The target was an HPt domain-containing protein from Chloroflexota.

Target sequence: MEEQAIIDMPTYNELKELMGADFAVELIDTYNIETGALIEQLGQALTSGDVAVFGRCAHSIKSSSASLGALALSQQARELEMMGKANDLTGAGQKVEKLETDFLLVKQFLEELRNEP

Starting minibinder sequence: MTKDEINMEKILDLFAGPEKMSKEEIKETRKKLLKDFSLEEAKAARHFAVGFGDLYGADVPAYLEVIDEAIAKKEKEAQ

Predicted complex (target, then binder):
């Protein structure tokens, strides 16, 4: 059972206060595009067995998700980062599929947030 | 320009330096730029570096070191 919202609103609101609402919108747009690309690269690294690229992609997803308040997604990415660091991608395929599915929910939620007046 | 666009320009300019700067060159040149940042702007730059610096190809540890030094100095000035 998840105890966290898709986006932790206090984290997201803190970002907006620090950077301004218009810049937060541009960060959301960049995040949605770049995270989609990173998840694709993560899958490619899994297939080729490139643990270094796998870990770097997971790290970038972890960091950007945490900054926007997608804390549960960030924790999933952290688990994948640790698997890359351990040089053991056993079982990573199902975790990457779950990350991608949950990212689509995060993306949809962030799109609604960026469109609010 | 709005407040949000001005903050974005300053933050992006901080990370737009020459690709092949040494860590010492990063510290010296970025320290000078950070003098013109408010404390709030320096904190925003730090959040940007942590979350998004990798996406811009930045040497994130070197940038965080100089940003943290600027934040600490600005916080002392605010006491």
């Amino acid at each position: 059972m998840e105890e966290q919202a898709i986006i932790d609103m206090p984290t997201y609101n803190e970002l907006k206060e620090l950077m301004g609402a218009d810049f937060a919108v541009e960060l959301i747009d960049t995040y949605n595009i770049e995270t989609g690309a990173l998840i694709e690269q993560l899958g490619q690294a899994l297939t080729s067995g490139d643990v270094a690229v796998f870990g770097r992609c997971a790290h970038s997803i972890k960091s950007s998700s945490a900054s926007l308040g997608a804390l549960a997604l960030s924790q999933q990415a952290r688990e994948l980062e640790m698997m890359g660091k351990a040089n053991d991608l056993t079982g990573a395929g199902q975790k990457v599929e779950k990350l991608e599915t949950d990212f689509l929910l995060v993306k949809q939620f962030l799109e609604e947030l960026r469109n609010e007046p | 320009m709005t407040k949000d666009e001005i903050n974005m320009e300053k933050i992006l300019d901080l990370f737009a330096g020459p690709e092949k700067m040494s860590k010492e060159e990063i510290k010296e040149t970025r320290k000078k730029l950070l003098k013109d940042f408010s404390l709030e702007e320096a904190k925003a730059a730090r959040h940007f570096a942590v979350g998004f610096g990798d996406l811009y190809g930045a040497d994130v540890p070197a940038y965080l070191e100089v940003i943290d030094e600027a934040i600490a100095k600005k916080e002392k000035e605010a006491q």

All structures, and the effect of every sequence change, were predicted by computer rather than measured.

The first mutant carried G51F, in the binder's third helix, where the glycine only grazed the target's S63, S64 and S67. In comparison to the parent sequence, it showed a predicted loss of affinity. The model could not place it on the target with confidence. A phenyl ring probably needed more room than this close approach allowed.

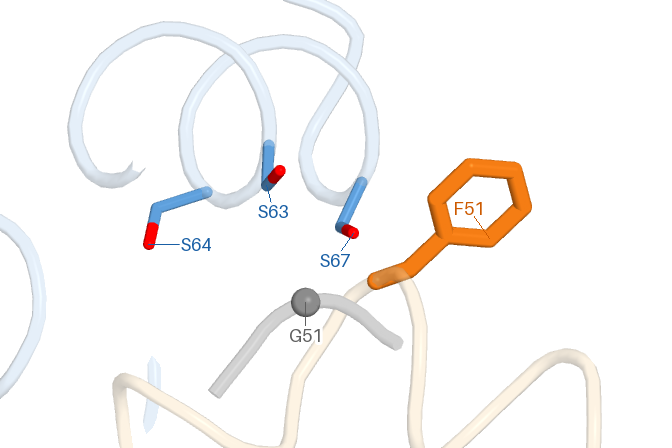
G51F beside the target's S63, S64 and S67, with the old side chain in gray, the new one in orange and target residues in blue. Here and below, any dashes link polar atoms that lie close in one sampled model; the text counts only contacts that most of the models share.

One position along, F52N replaced a ring that rested against the target's L27, S64, S67 and L68. The predicted interaction suffered badly, and no reliable binding arrangement emerged. Asparagine is small and polar, and presumably could not stand in for a large nonpolar surface between leucines.

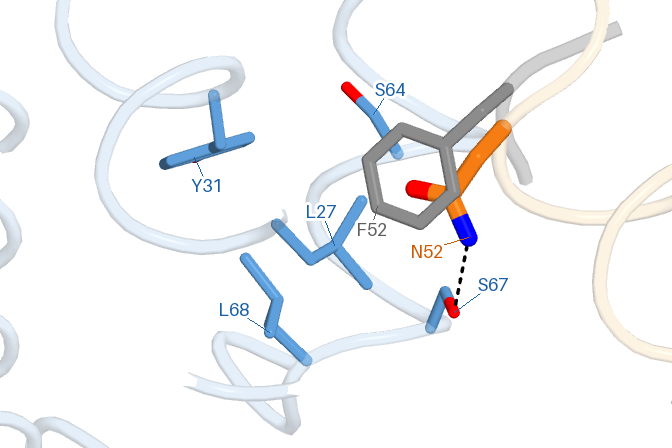
F52N with the target's L27, Y31, S64, S67 and L68.

F52A cut the same ring back to a methyl group. Modelling suggested poorer binding, again without a trustworthy pose. The setback was smaller than with asparagine, perhaps because alanine left the site underfilled without also putting a polar group into it.

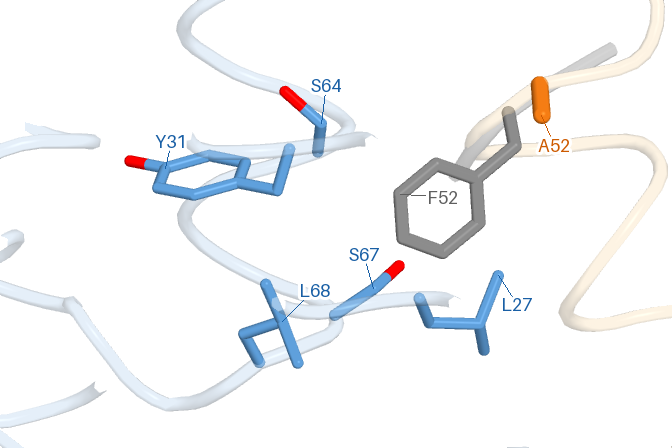
F52A, laid onto the parent's pose, with the target's L27, Y31, S64, S67 and L68.

Earlier in the third helix, A44V enlarged a side chain that lay against the target's L18. The model suggested that this swap enhanced recognition of the target. Valine kept the L18 contact and reached the target's M19 as well, while the binder's Y56 gained a hydrogen bond to the target's T30. The extra methyl groups likely covered the nonpolar patch more fully. This mutant became the parent sequence.

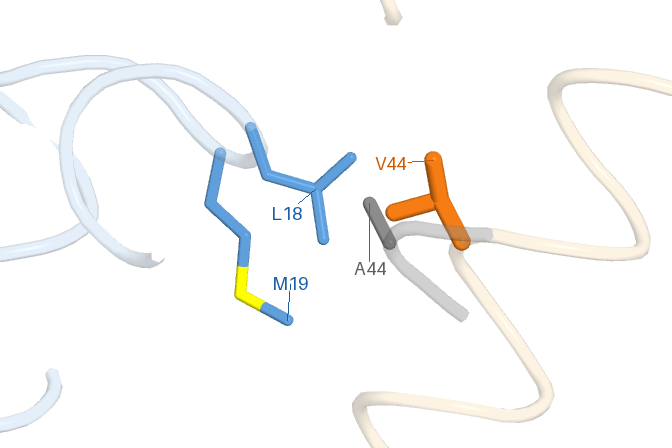
A44V with the target's L18 and M19.

G51A altered a glycine that, in the new parent, made a backbone-to-backbone hydrogen bond with the target's S64. As far as predicted binding went, the swap was detrimental. The hydrogen bond disappeared, and alanine merely brushed the target's S63, S64 and S67. Even a methyl group seemed too much where the two backbones came so close.

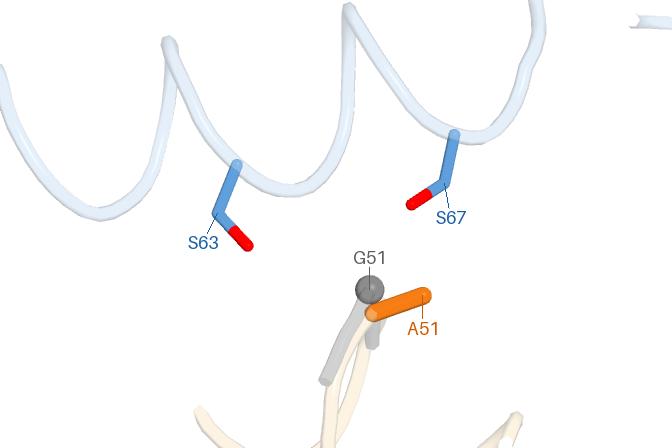
G51A with the target's S63 and S67.

H47Y exchanged a third-helix histidine that leaned on the target's L18. Relative to the parent sequence, the mutant showed essentially no change in predicted affinity. Tyrosine touched the target's L15, L18 and M19 and formed a hydrogen bond to the backbone of its S67. These added contacts brought no evident advantage, for reasons the structure did not reveal, and histidine was retained.

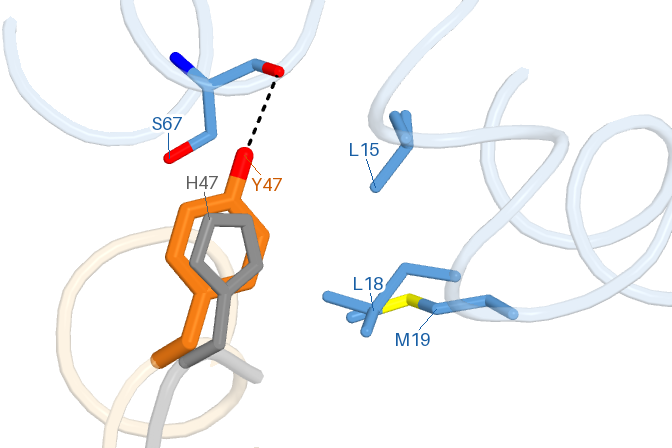
H47Y with the target's L15, L18, M19 and S67.

Further along that helix, D54I replaced an aspartate that sat against the target's S60 and was hydrogen-bonded to it. The computed interaction suffered severely, and the mutant's position on the target was left uncertain. Isoleucine has no side-chain atom that can accept a hydrogen bond, so it probably left the serine without its partner.

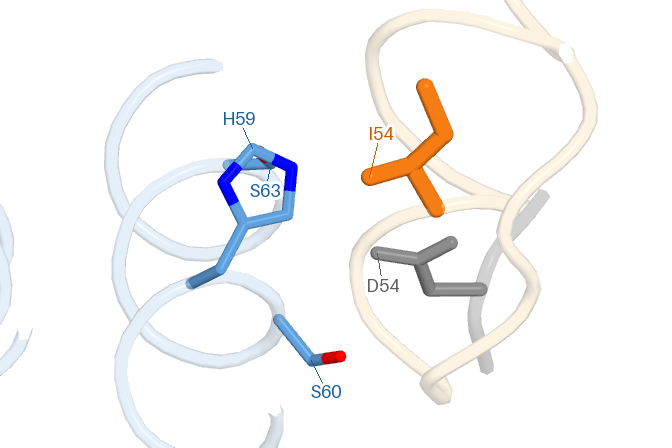
D54I, laid onto the parent's pose, with the target's H59, S60 and S63.

In the binder's first helix, M8R changed a methionine that contacted the target's M19 and F23. The calculation pointed to poorer binding. Arginine kept both contacts and added a hydrogen bond to the backbone of M19, so the contacts alone did not explain the decline. That bond may not have repaid the cost of partly drawing a charged group out of water.

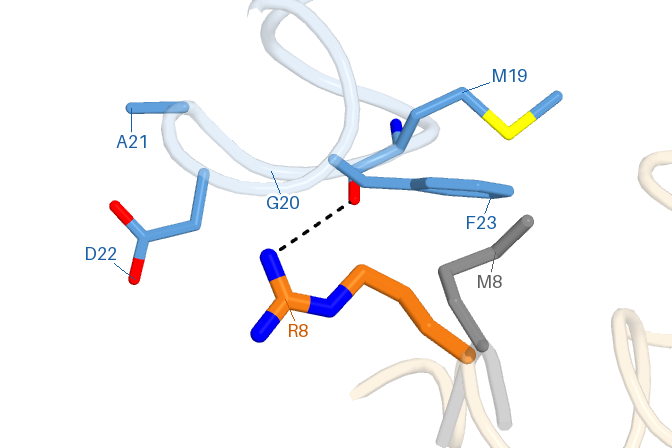
M8R with the target's M19, G20, A21, D22 and F23.

F52Y added a hydroxyl to the binder ring that now nestled among the target's L15, L27, S64, S67 and L68. The model suggested that this greatly hindered recognition, and it found no dependable pose. The site apparently needed a ring that was both the size of phenylalanine's and wholly nonpolar, with little space or hydrogen bonding on offer for an oxygen at its tip.

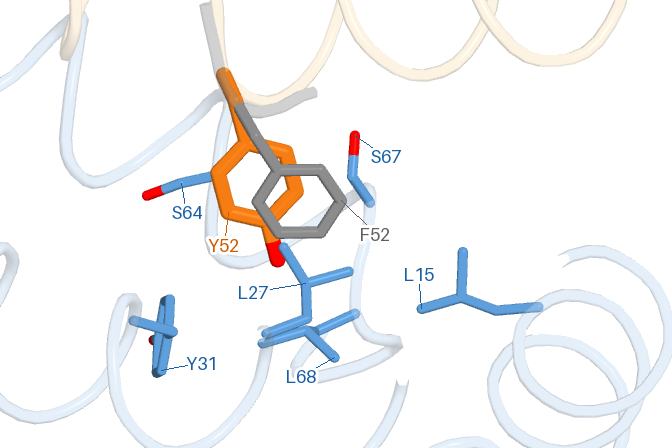
F52Y with the target's L15, L27, Y31, S64, S67 and L68.

M8K returned to the binder methionine that lay on the target's M19 and F23. For predicted binding, the swap was highly beneficial. Lysine gave up M19, stayed against F23 and formed a salt bridge with the target's E26, while the binder's I11 also came to rest on F23. Its hydrocarbon stem could cover the ring as its amine met the carboxylate. Arginine had carried the same charge without making this bridge, so placement of the charge probably mattered. The mutant, now bearing A44V and M8K, became the parent sequence.

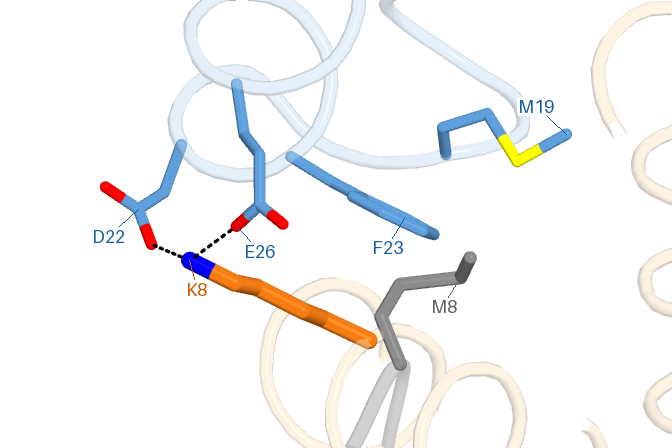
M8K with the target's M19, D22, F23 and E26.

A helical turn away, L12I reshaped a binder side chain that also pressed on the target's F23. Compared with the parent sequence, the mutant showed a large loss of predicted affinity. Isoleucine still touched F23, but the binder's K8 lost its salt bridge to the target's E26, and the binder's H47 lost contact with the target's L18 and M19. Branching closer to the backbone may have changed how the binder sat, implying that leucine's exact shape counted.

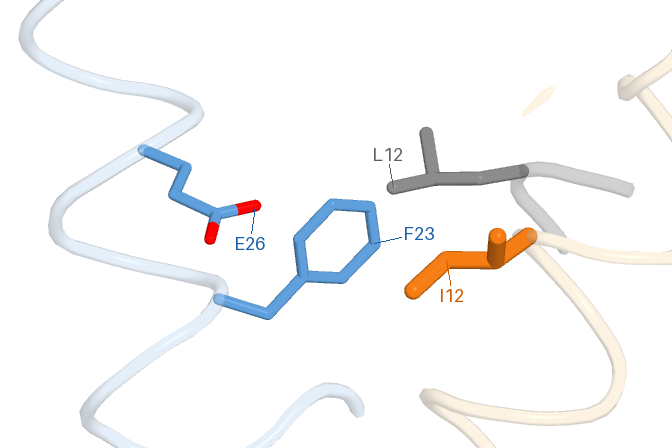
L12I with the target's F23 and E26.

L12A shortened that same leucine next to the target's F23. The modelled interaction suffered heavily. Alanine made no lasting contact with the target. Taken with the isoleucine result, this suggested that the position needed both leucine's reach and its shape.

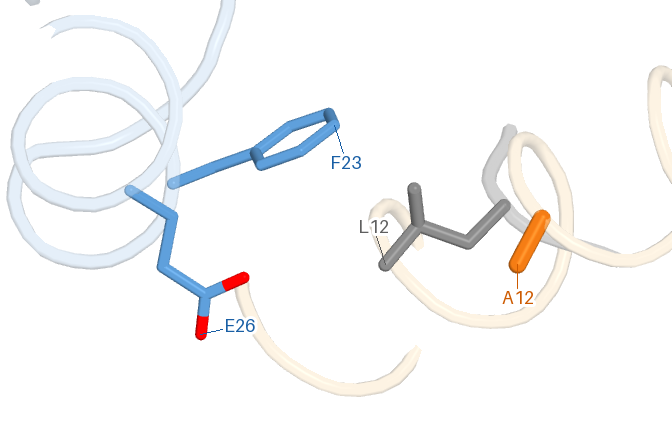
L12A with the target's F23 and E26.

G51Y put a large ring on the binder glycine whose backbone bonded to the target's S64. The prediction was for much poorer binding. The backbone hydrogen bond survived, tyrosine lay against the target's S63 and S67, and the binder's F48 picked up the target's M19, but the salt bridge from binder K8 to target E26 was lost. Keeping the backbone bond was evidently not enough. As with phenylalanine and alanine, the added bulk probably disturbed a close fit.

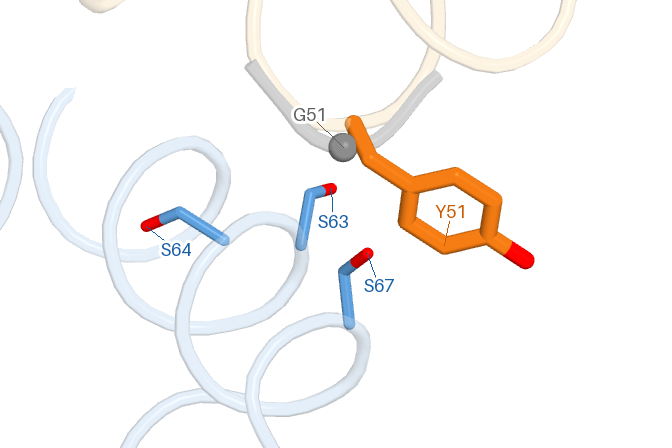
G51Y with the target's S63, S64 and S67.

L55P replaced a third-helix leucine that contacted the target's Y31, E34 and S64. The model suggested that the swap strongly hindered recognition, and it could not settle on a bound arrangement. Proline lacks both leucine's reach and the backbone NH that a helix uses for hydrogen bonding. Lost packing and a distorted helix were both plausible causes, and this mutant could not separate them.

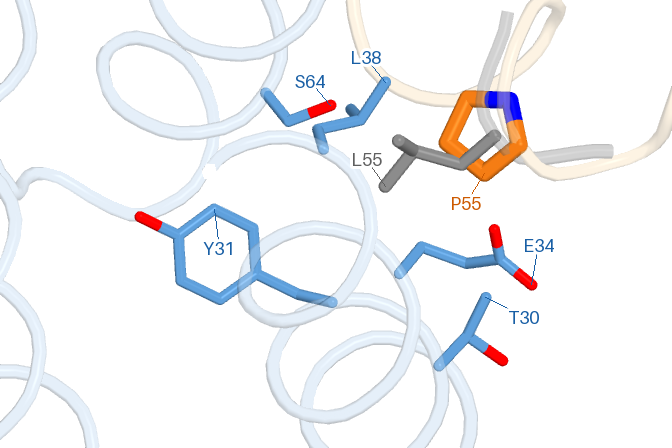
L55P with the target's T30, Y31, E34, L38 and S64.

P18A changed a proline in a binder loop that had no persistent contact with the target. As far as computed binding went, the swap was beneficial. Alanine likewise stayed clear of the target, and the only contact change was that the binder's H47 no longer touched the target's M19, which did not account for the gain. A more flexible loop might have let the helices settle differently. P18A joined A44V and M8K in the parent sequence.

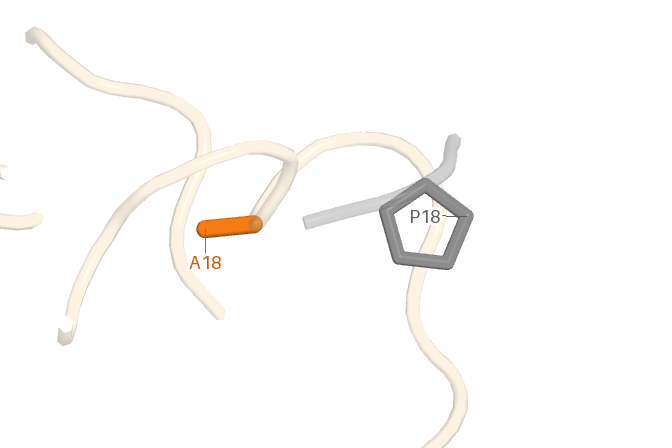
P18A, with the earlier binder laid onto the new pose and no target residue near enough to be drawn.

F52Y was then tried in this updated parent, where the phenylalanine still met the target's L15, L27, S64, S67 and L68. In comparison to the parent sequence, the mutant showed a steep drop in predicted affinity. Once more there was no credible pose. The swaps at binder positions 8 and 18 had apparently done nothing to make the site accept a hydroxyl.

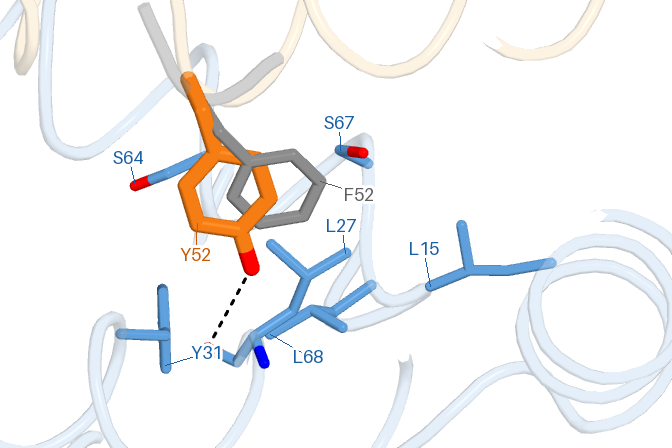
F52Y in the updated parent, with the target's L15, L27, Y31, S64, S67 and L68.

F48W enlarged a third-helix ring that lay against the target's F23 and L27. The predicted interaction suffered greatly. Tryptophan held both contacts and also reached the target's M19, so missing contacts were not the explanation. The broader indole, with its polar NH, may simply have fitted this nonpolar surface less well.

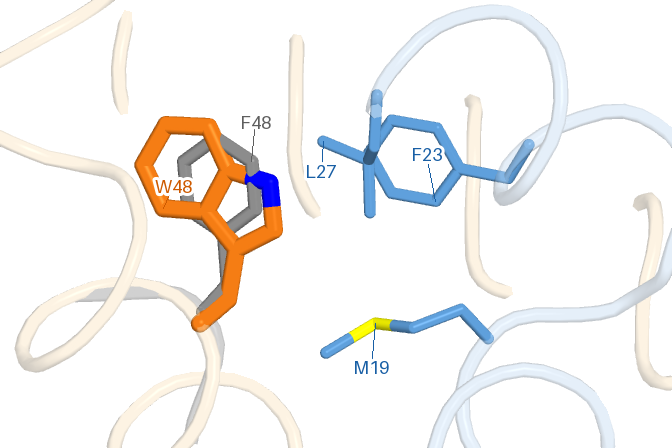
F48W with the target's M19, F23 and L27.

The best design overall carried M8K, P18A and A44V. It was predicted to bind far better than the starting minibinder, and its interface was modelled with confidence.

Final minibinder sequence: MTKDEINKEKILDLFAGAEKMSKEEIKETRKKLLKDFSLEEAKVARHFAVGFGDLYGADVPAYLEVIDEAIAKKEKEAQ

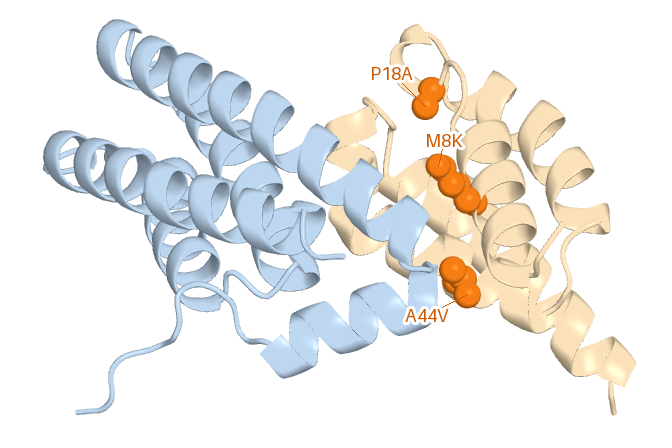
The whole final complex, with the target in pale blue, the binder in pale orange and the side chains that differ from the start as orange spheres.

The predictions favored a binder that covered the target's nonpolar helical surface with closely fitted side chains. On the binder's third helix, that meant phenylalanine at 52 among the target's L15, L27, S64, S67 and L68, phenylalanine at 48 against F23 and L27, and valine rather than alanine at 44 against L18 and M19. Binder position 51 did best as glycine, its backbone bonded to the target's S64, and L55 lay against the target's Y31, E34 and S64. Position 47 accepted histidine or tyrosine. On the first helix, leucine was preferred at 12, joining I11 on the target's F23, while the binder's D4 touched the target's G20.

Polar groups were favored where they met a suitable partner: lysine at binder position 8 with the target's E26, and aspartate at 54 with the target's S60. The binder's Y56, never varied, also bonded to the target's T30. Away from the interface, alanine was preferred to proline at binder position 18.

The predictions argued against adding a side chain at binder position 51, shrinking the ring at 52 or making it polar, and enlarging the ring at 48. They also disfavored isoleucine or alanine at 12, arginine at 8, isoleucine at 54 and proline at 55. Extra contacts alone did not ensure better predicted binding, which seemed to depend more on matching shape and well-placed charge.